Client: The target is the Immunity protein 35 domain-containing protein from Amycolatopsis sp. CA-230715, possibly just one domain of it: MLIEKCSRYYRDTLTDFTEGTRMTTEELDDLARAAVDNKPRMFSIYGTLRRYPEEPVIGWGMEFPDGDGTIFRFLGSSGIHTSESPERVFKLQQVIADVDFTWL

The starting nanobody, numbered sequentially along its chain, is: EVQLQESGGGLVQAGGSLRLSCAASGSLSNVRYQGWYRQAPGKQREVVAVIDPDGYGYHVDSVKGRFTISRDNAKNTVYLQMNSLKPEDTAVYYCNVQFNDEFGTEEWGKGTLVTVSS

Consultant: All the structures and binding effects here come from prediction, not laboratory measurement.

Client: The first variant is D52E, in the binder's CDR2. Asp52 forms a salt bridge with target Arg51. What does a longer acid do?

Consultant: Computed binding goes up, and Glu52 is carried forward. The salt bridge remains, so the extra methylene may simply let the carboxylate meet the arginine more comfortably.

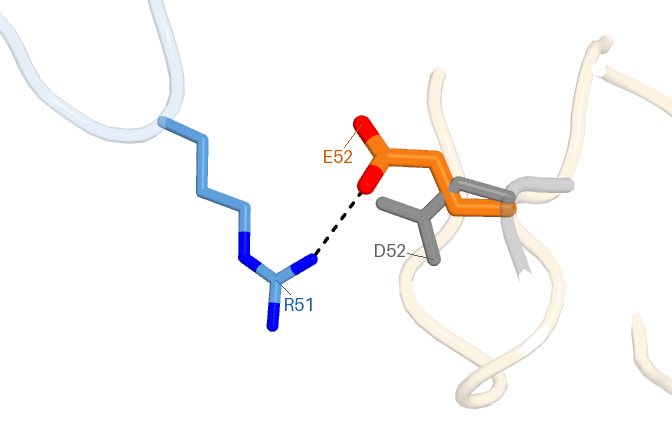
D52E beside target Arg51, with the old side chain gray, the new one orange and target residues blue. Here and below, any dashes link polar atoms that lie close in one sampled model; only those that persist from model to model count as bonds in the text.

Client: Next are R32Y in CDR1, with Q98R and D101V in CDR3. Arg32 rests against target His81 and hydrogen-bonds to it and the Ile80 backbone. Gln98 grazes target His81, Arg88 and Leu92, while Asp101 makes a backbone-to-backbone hydrogen bond with target Ile80.

Consultant: This is a poorer predicted binder than the best design so far. Tyr32 and Arg98 both lie against target His81, bonding to target Ser77 and the Thr82 backbone respectively. But Val101 lacks the backbone bond, and binder Glu106 loses its salt bridge with target Arg88. Those losses may outweigh the gains.

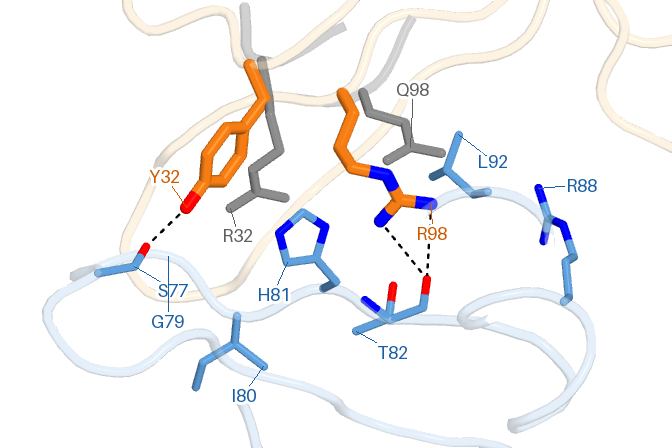
R32Y and Q98R near target Ser77, Ile80, His81 and Thr82.

Client: What about R32N, Q98F and D101I, replacing the same residues around target Ile80 and His81?

Consultant: The calculation strongly disfavors them. Phe98 leans on target His81, but Asn32 only brushes it, Ile101 just reaches target Gly79, and binder Asn100 loses its bond to the Gly79 backbone. Nonpolar contact seems a poor replacement for these hydrogen bonds.

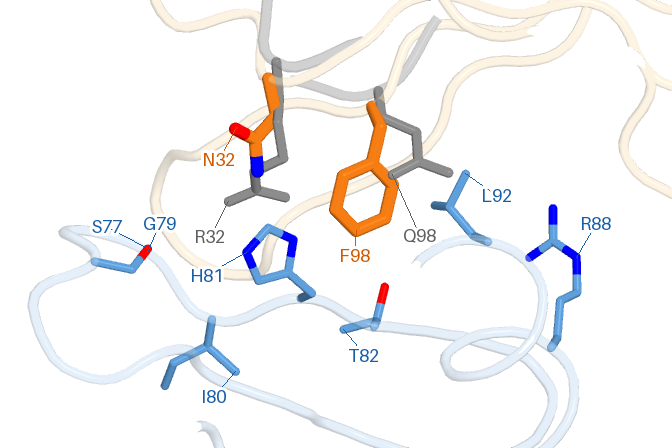
R32N and Q98F near target Gly79, Ile80 and His81.

Client: Now R32Y comes with Y56I and E102P. Besides Arg32's hold on target Ile80 and His81, CDR2's Tyr56 lies against target Arg51, and CDR3's Glu102 skims target Ile80.

Consultant: Computed binding goes down sharply. Tyr32 bonds to target Ser77 and the Gly79 backbone, Ile56 still meets target Arg51, and Pro102 skims the target loop around Gly79. The contacts don't explain so large a drop, though losing a flat ring or stiffening CDR3 could contribute.

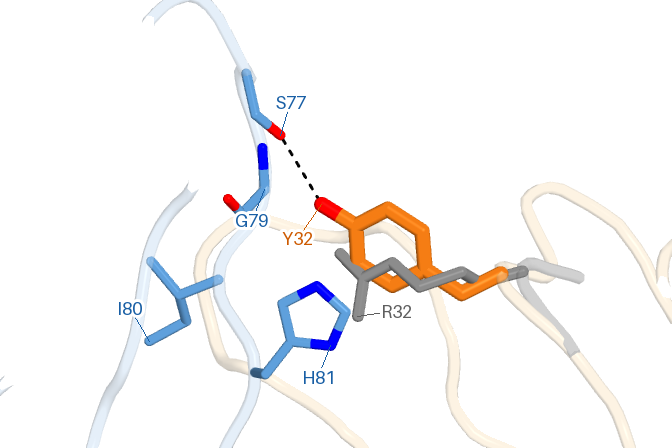
R32Y with target Ser77, Gly79, Ile80 and His81.

Client: And R32Y with D101F and E102F? All the old residues contact target Ile80, Glu102 only lightly.

Consultant: That makes a much poorer predicted binder. Tyr32 bonds to target Ser77 and the Gly79 and Ile80 backbone, but neither phenylalanine finds a lasting partner. Binder Asn100 and Gly104 also lose their bonds to target Gly79 and Thr82, suggesting that the bulky pair unsettles CDR3.

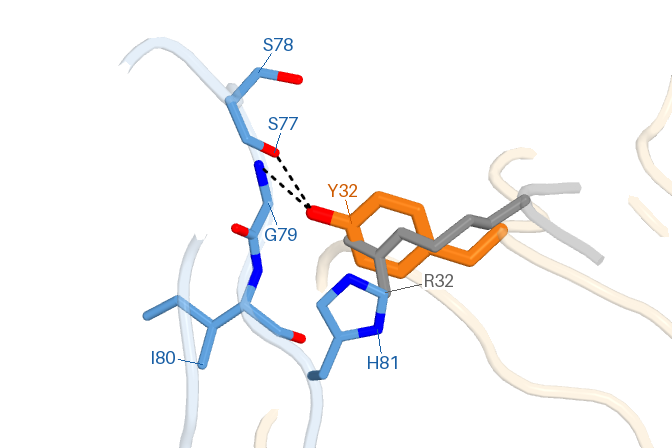
R32Y beside the target stretch from Ser77 to His81.

Client: Y58R is a single swap in CDR2. Tyr58 sits against target Arg51 and the helix residues Val95 and Ile96.

Consultant: It is heavily disfavored by the calculation, which cannot place the binder reliably. Arginine probably covers the hydrophobic helix poorly while bringing positive charge close to target Arg51.

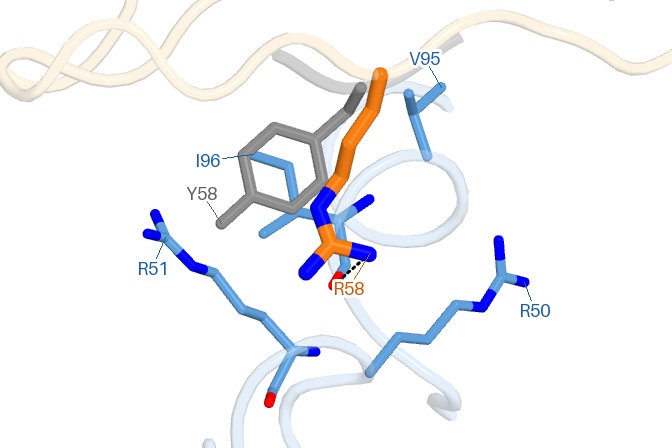
Y58R with target Arg50, Arg51, Val95 and Ile96.

Client: How about D54Y, Y56Q and N96E? CDR2's Asp54 forms a salt bridge with target Arg51, Tyr56 rests on that arginine, and CDR3's Asn96 grazes target Arg88.

Consultant: Computed binding goes down steeply, and the binding position becomes uncertain. Removing both an acid and a ring from around target Arg51 is a plausible cause, but Glu96's part cannot be separated.

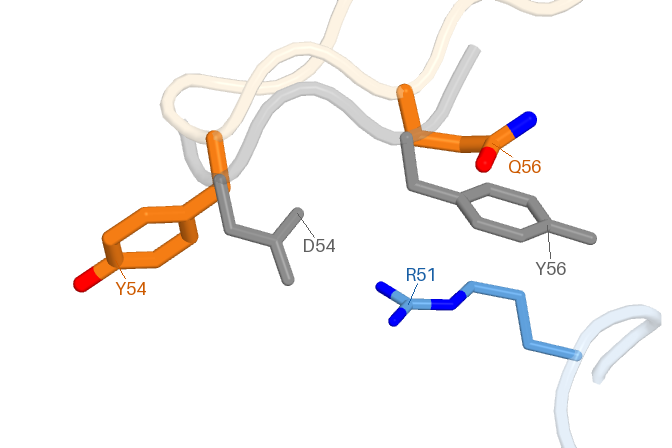
Y56Q and D54Y around target Arg51.

Client: Then come D54N, Y58W and N100Y. Asp54 pairs with target Arg51, Tyr58 spans target Arg51, Val95 and Ile96, and Asn100 bonds to the target's Gly79 backbone.

Consultant: The result is a far poorer predicted binder, with no dependable docking arrangement. Asparagine lacks the acid's charge, and the larger rings may not fit, but no one swap can be blamed.

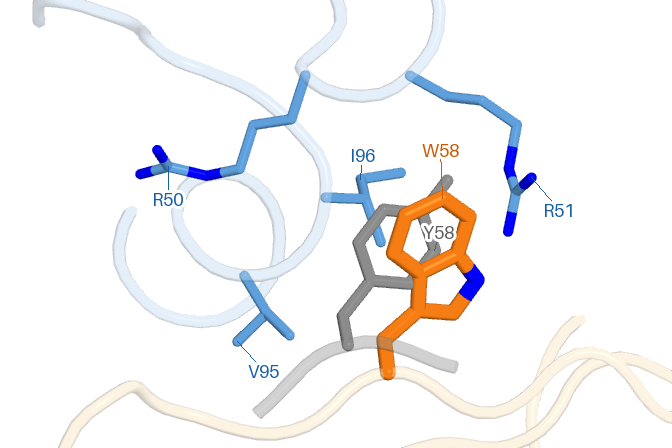
Y58W with target Arg50, Arg51, Val95 and Ile96.

Client: What does G104L do alone? Gly104, in CDR3, hydrogen-bonds through its backbone to target Thr82.

Consultant: The calculation disfavors it. Leu104 settles against target Gly79, Ile80 and His81. Binder Glu102 gains a backbone bond with target Ile80, Phe103 contacts that residue too, and framework Arg45 gains a backbone bond to target Arg88. However, the Thr82 bond goes, binder Asn100 releases target Gly79, and Arg32 loses its Ile80 bond and its close fit on His81. Leu104 may be competing with Arg32 for space.

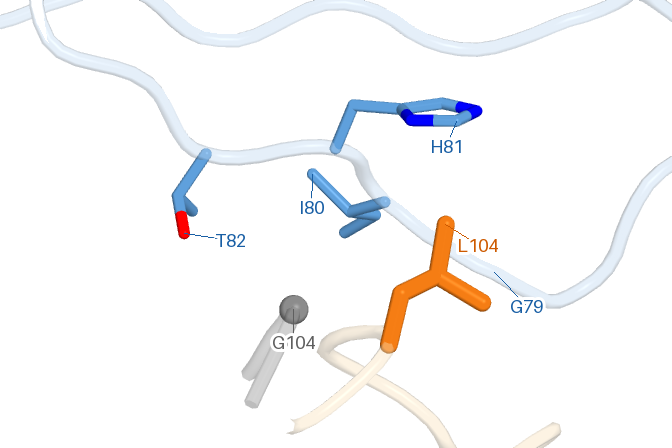
G104L with target Gly79, Ile80, His81 and Thr82.

Client: Next is Y33K in CDR1, where Tyr33 lies against target Ile96.

Consultant: Computed binding goes down a long way. Lys33 contacts target Leu92 instead. Binder Glu102 gains a backbone bond with target Ile80, but Arg32, Asn100 and Asp101 lose their bonds to that loop. A charged side chain is probably costly against this hydrophobic helix face.

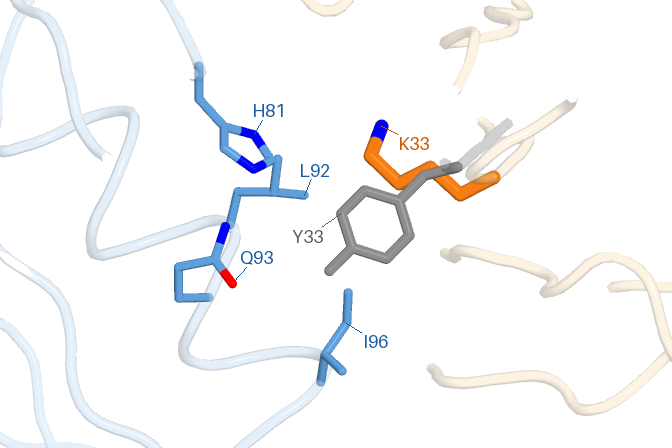
Y33K near target His81, Leu92, Gln93 and Ile96.

Client: And Y56S, replacing the ring that rests on target Arg51?

Consultant: It is a much poorer predicted binder. Ser56 hardly reaches the arginine, and new contacts from binder Tyr33 to target His81 and binder Val50 to target Leu92 don't compensate. The ring likely offers a broad surface and cation-pi attraction that serine cannot.

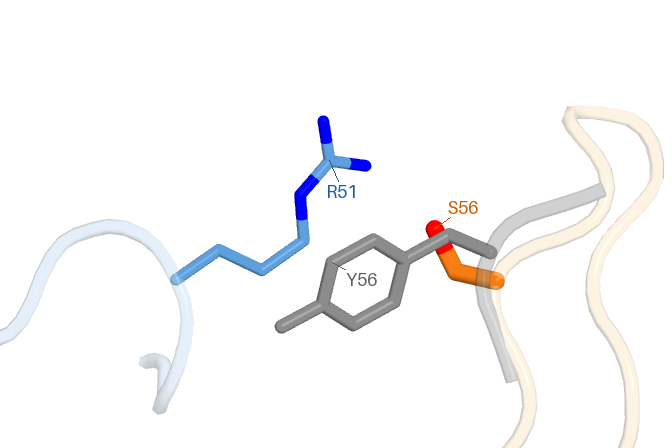
Y56S beside target Arg51.

Client: Consider R32M, N96W and G104L together. Arg32 holds target Ile80 and His81, Asn96 brushes target Arg88, and Gly104 bonds to target Thr82.

Consultant: This variant is favored by the calculation and becomes the best design so far, adding all three swaps to Glu52. Trp96 rests on target Leu92, Leu104 covers target Gly79, Ile80 and His81, and Met32 makes no lasting contact. Binder Glu102 takes over the Ile80 backbone bond from Asp101, while Asn100 releases target Gly79. Since G104L alone was disfavored, its partners matter: Met32 may make room, and Trp96 may add hydrophobic burial, but neither is isolated.

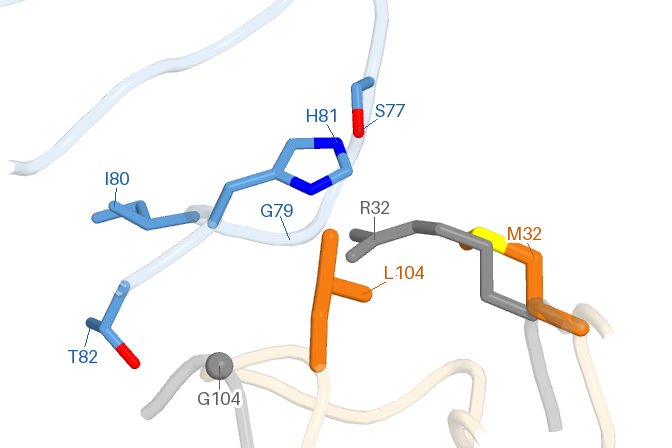
G104L and R32M near target Gly79, Ile80, His81 and Thr82.

Client: On that design, what about E52D, H59Y and F103G? Glu52 pairs with target Arg51, CDR2's His59 grazes target Val95, and CDR3's Phe103 lightly meets target Ile80 and Thr82.

Consultant: Computed binding goes down substantially. Asp52 keeps the salt bridge, Tyr59 still only grazes target Val95, and Gly103 loses touch, although binder Tyr37 gains a hydrogen bond to target Arg88. The reversal undoes an earlier gain, and glycine may loosen CDR3, but their shares are unclear.

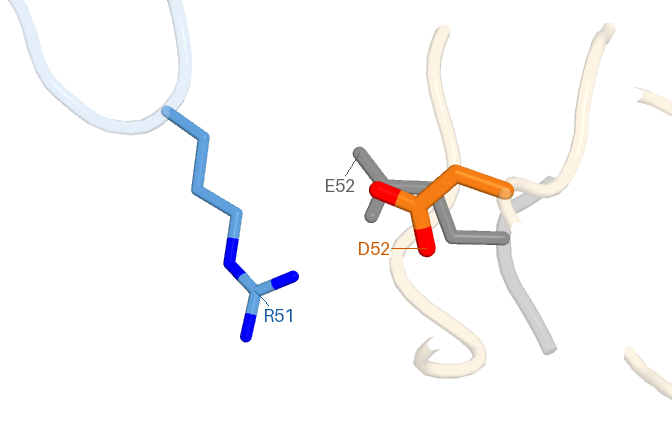
E52D beside target Arg51.

Client: What happens with Y33L, at the tyrosine against target Ile96?

Consultant: Computed binding is essentially unchanged, so Tyr33 stays. Leu33 only skims target Leu92 and Ile96, and binder Val50 loses contact with Ile96. Meanwhile, binder Tyr37 bonds to target Arg88 and Phe103 settles on target Ile80. Compared with lysine, this suggests that an uncharged, hydrophobic side chain matters more here than the ring.

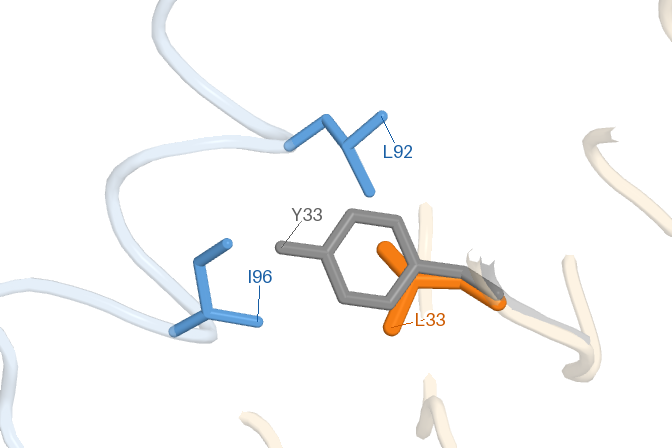
Y33L with target Leu92 and Ile96.

Client: Now take D54K, Y56K and N100L. Asp54 and Tyr56 engage target Arg51, while Asn100 now just brushes target Ser78.

Consultant: The calculation strongly disfavors the set and gives no trustworthy placement. The lysines would plausibly repel target Arg51, where an acid and a ring complemented it. Leu100's contribution is unknown.

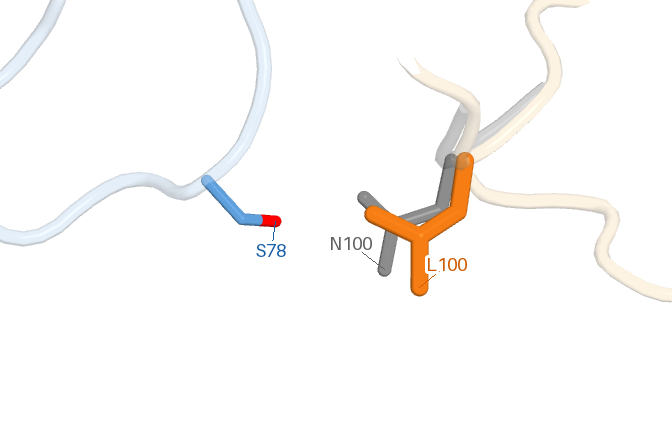
N100L near target Ser78, with the variant laid onto the earlier design's pose.

Client: And D54L alone, at the aspartate paired with target Arg51?

Consultant: It is a poorer predicted binder. Leu54 loses the salt bridge and merely grazes target Tyr52, though binder Phe103 gains contact with target Ile80. The acid's charge appears useful even with Glu52 nearby.

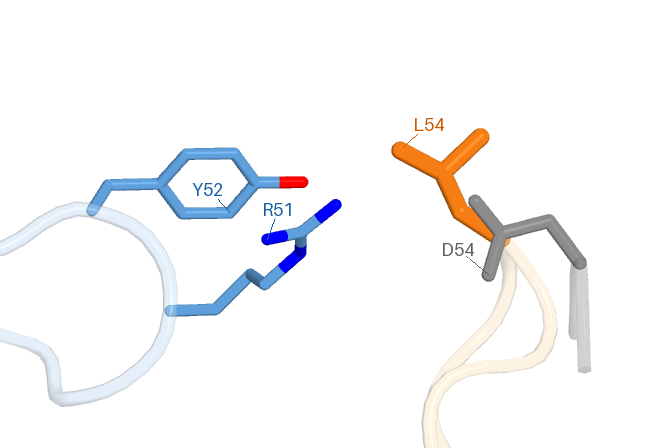
D54L with target Arg51 and Tyr52.

Client: Which design comes out best overall?

Consultant: The one carrying R32M, D52E, N96W and G104L. It is a far better predicted binder than the start, with a confidently modelled interface: EVQLQESGGGLVQAGGSLRLSCAASGSLSNVMYQGWYRQAPGKQREVVAVIEPDGYGYHVDSVKGRFTISRDNAKNTVYLQMNSLKPEDTAVYYCWVQFNDEFLTEEWGKGTLVTVSS

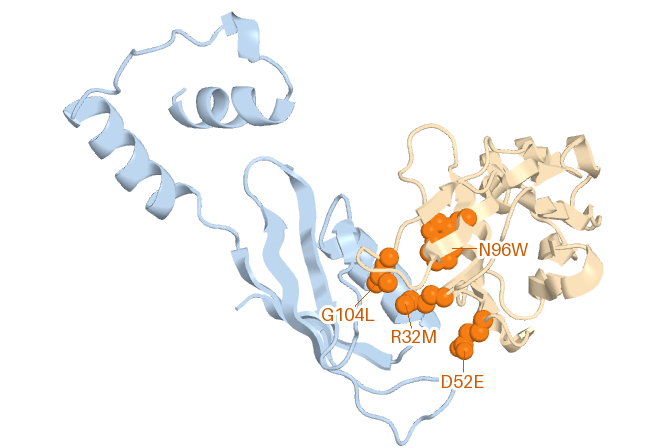
The final complex, with the target pale blue, the binder pale orange and side chains differing from the start as orange spheres.

Client: So what does this target want from a binder?

Consultant: Around target Arg51, the predictions favor acids and an aromatic ring: binder Glu52, preferred over aspartate, together with Asp54 and Tyr56. On the helix face of target Leu92, Val95 and Ile96, they favor hydrophobic cover, supplied by binder Tyr33, Val47, Val50, Tyr58 and Trp96. Leucine is tolerated at binder position 33.

Along target Gly79 to His81, the favored design uses a backbone bond from binder Glu102 and cover from Leu104, a swap favored only alongside Met32 and Trp96. It also pairs binder Arg45 with target Glu84 and sets binder Glu106 and Trp108 against target Arg88, though no swap probes those binder positions.

The predictions argue against positive charge near target Arg51 or the hydrophobic helix face, shrinking binder Tyr56, and removing Asp54's charge. Hydrophobic swaps at binder positions 101 and 102 are also disfavored, although they appear only in combinations.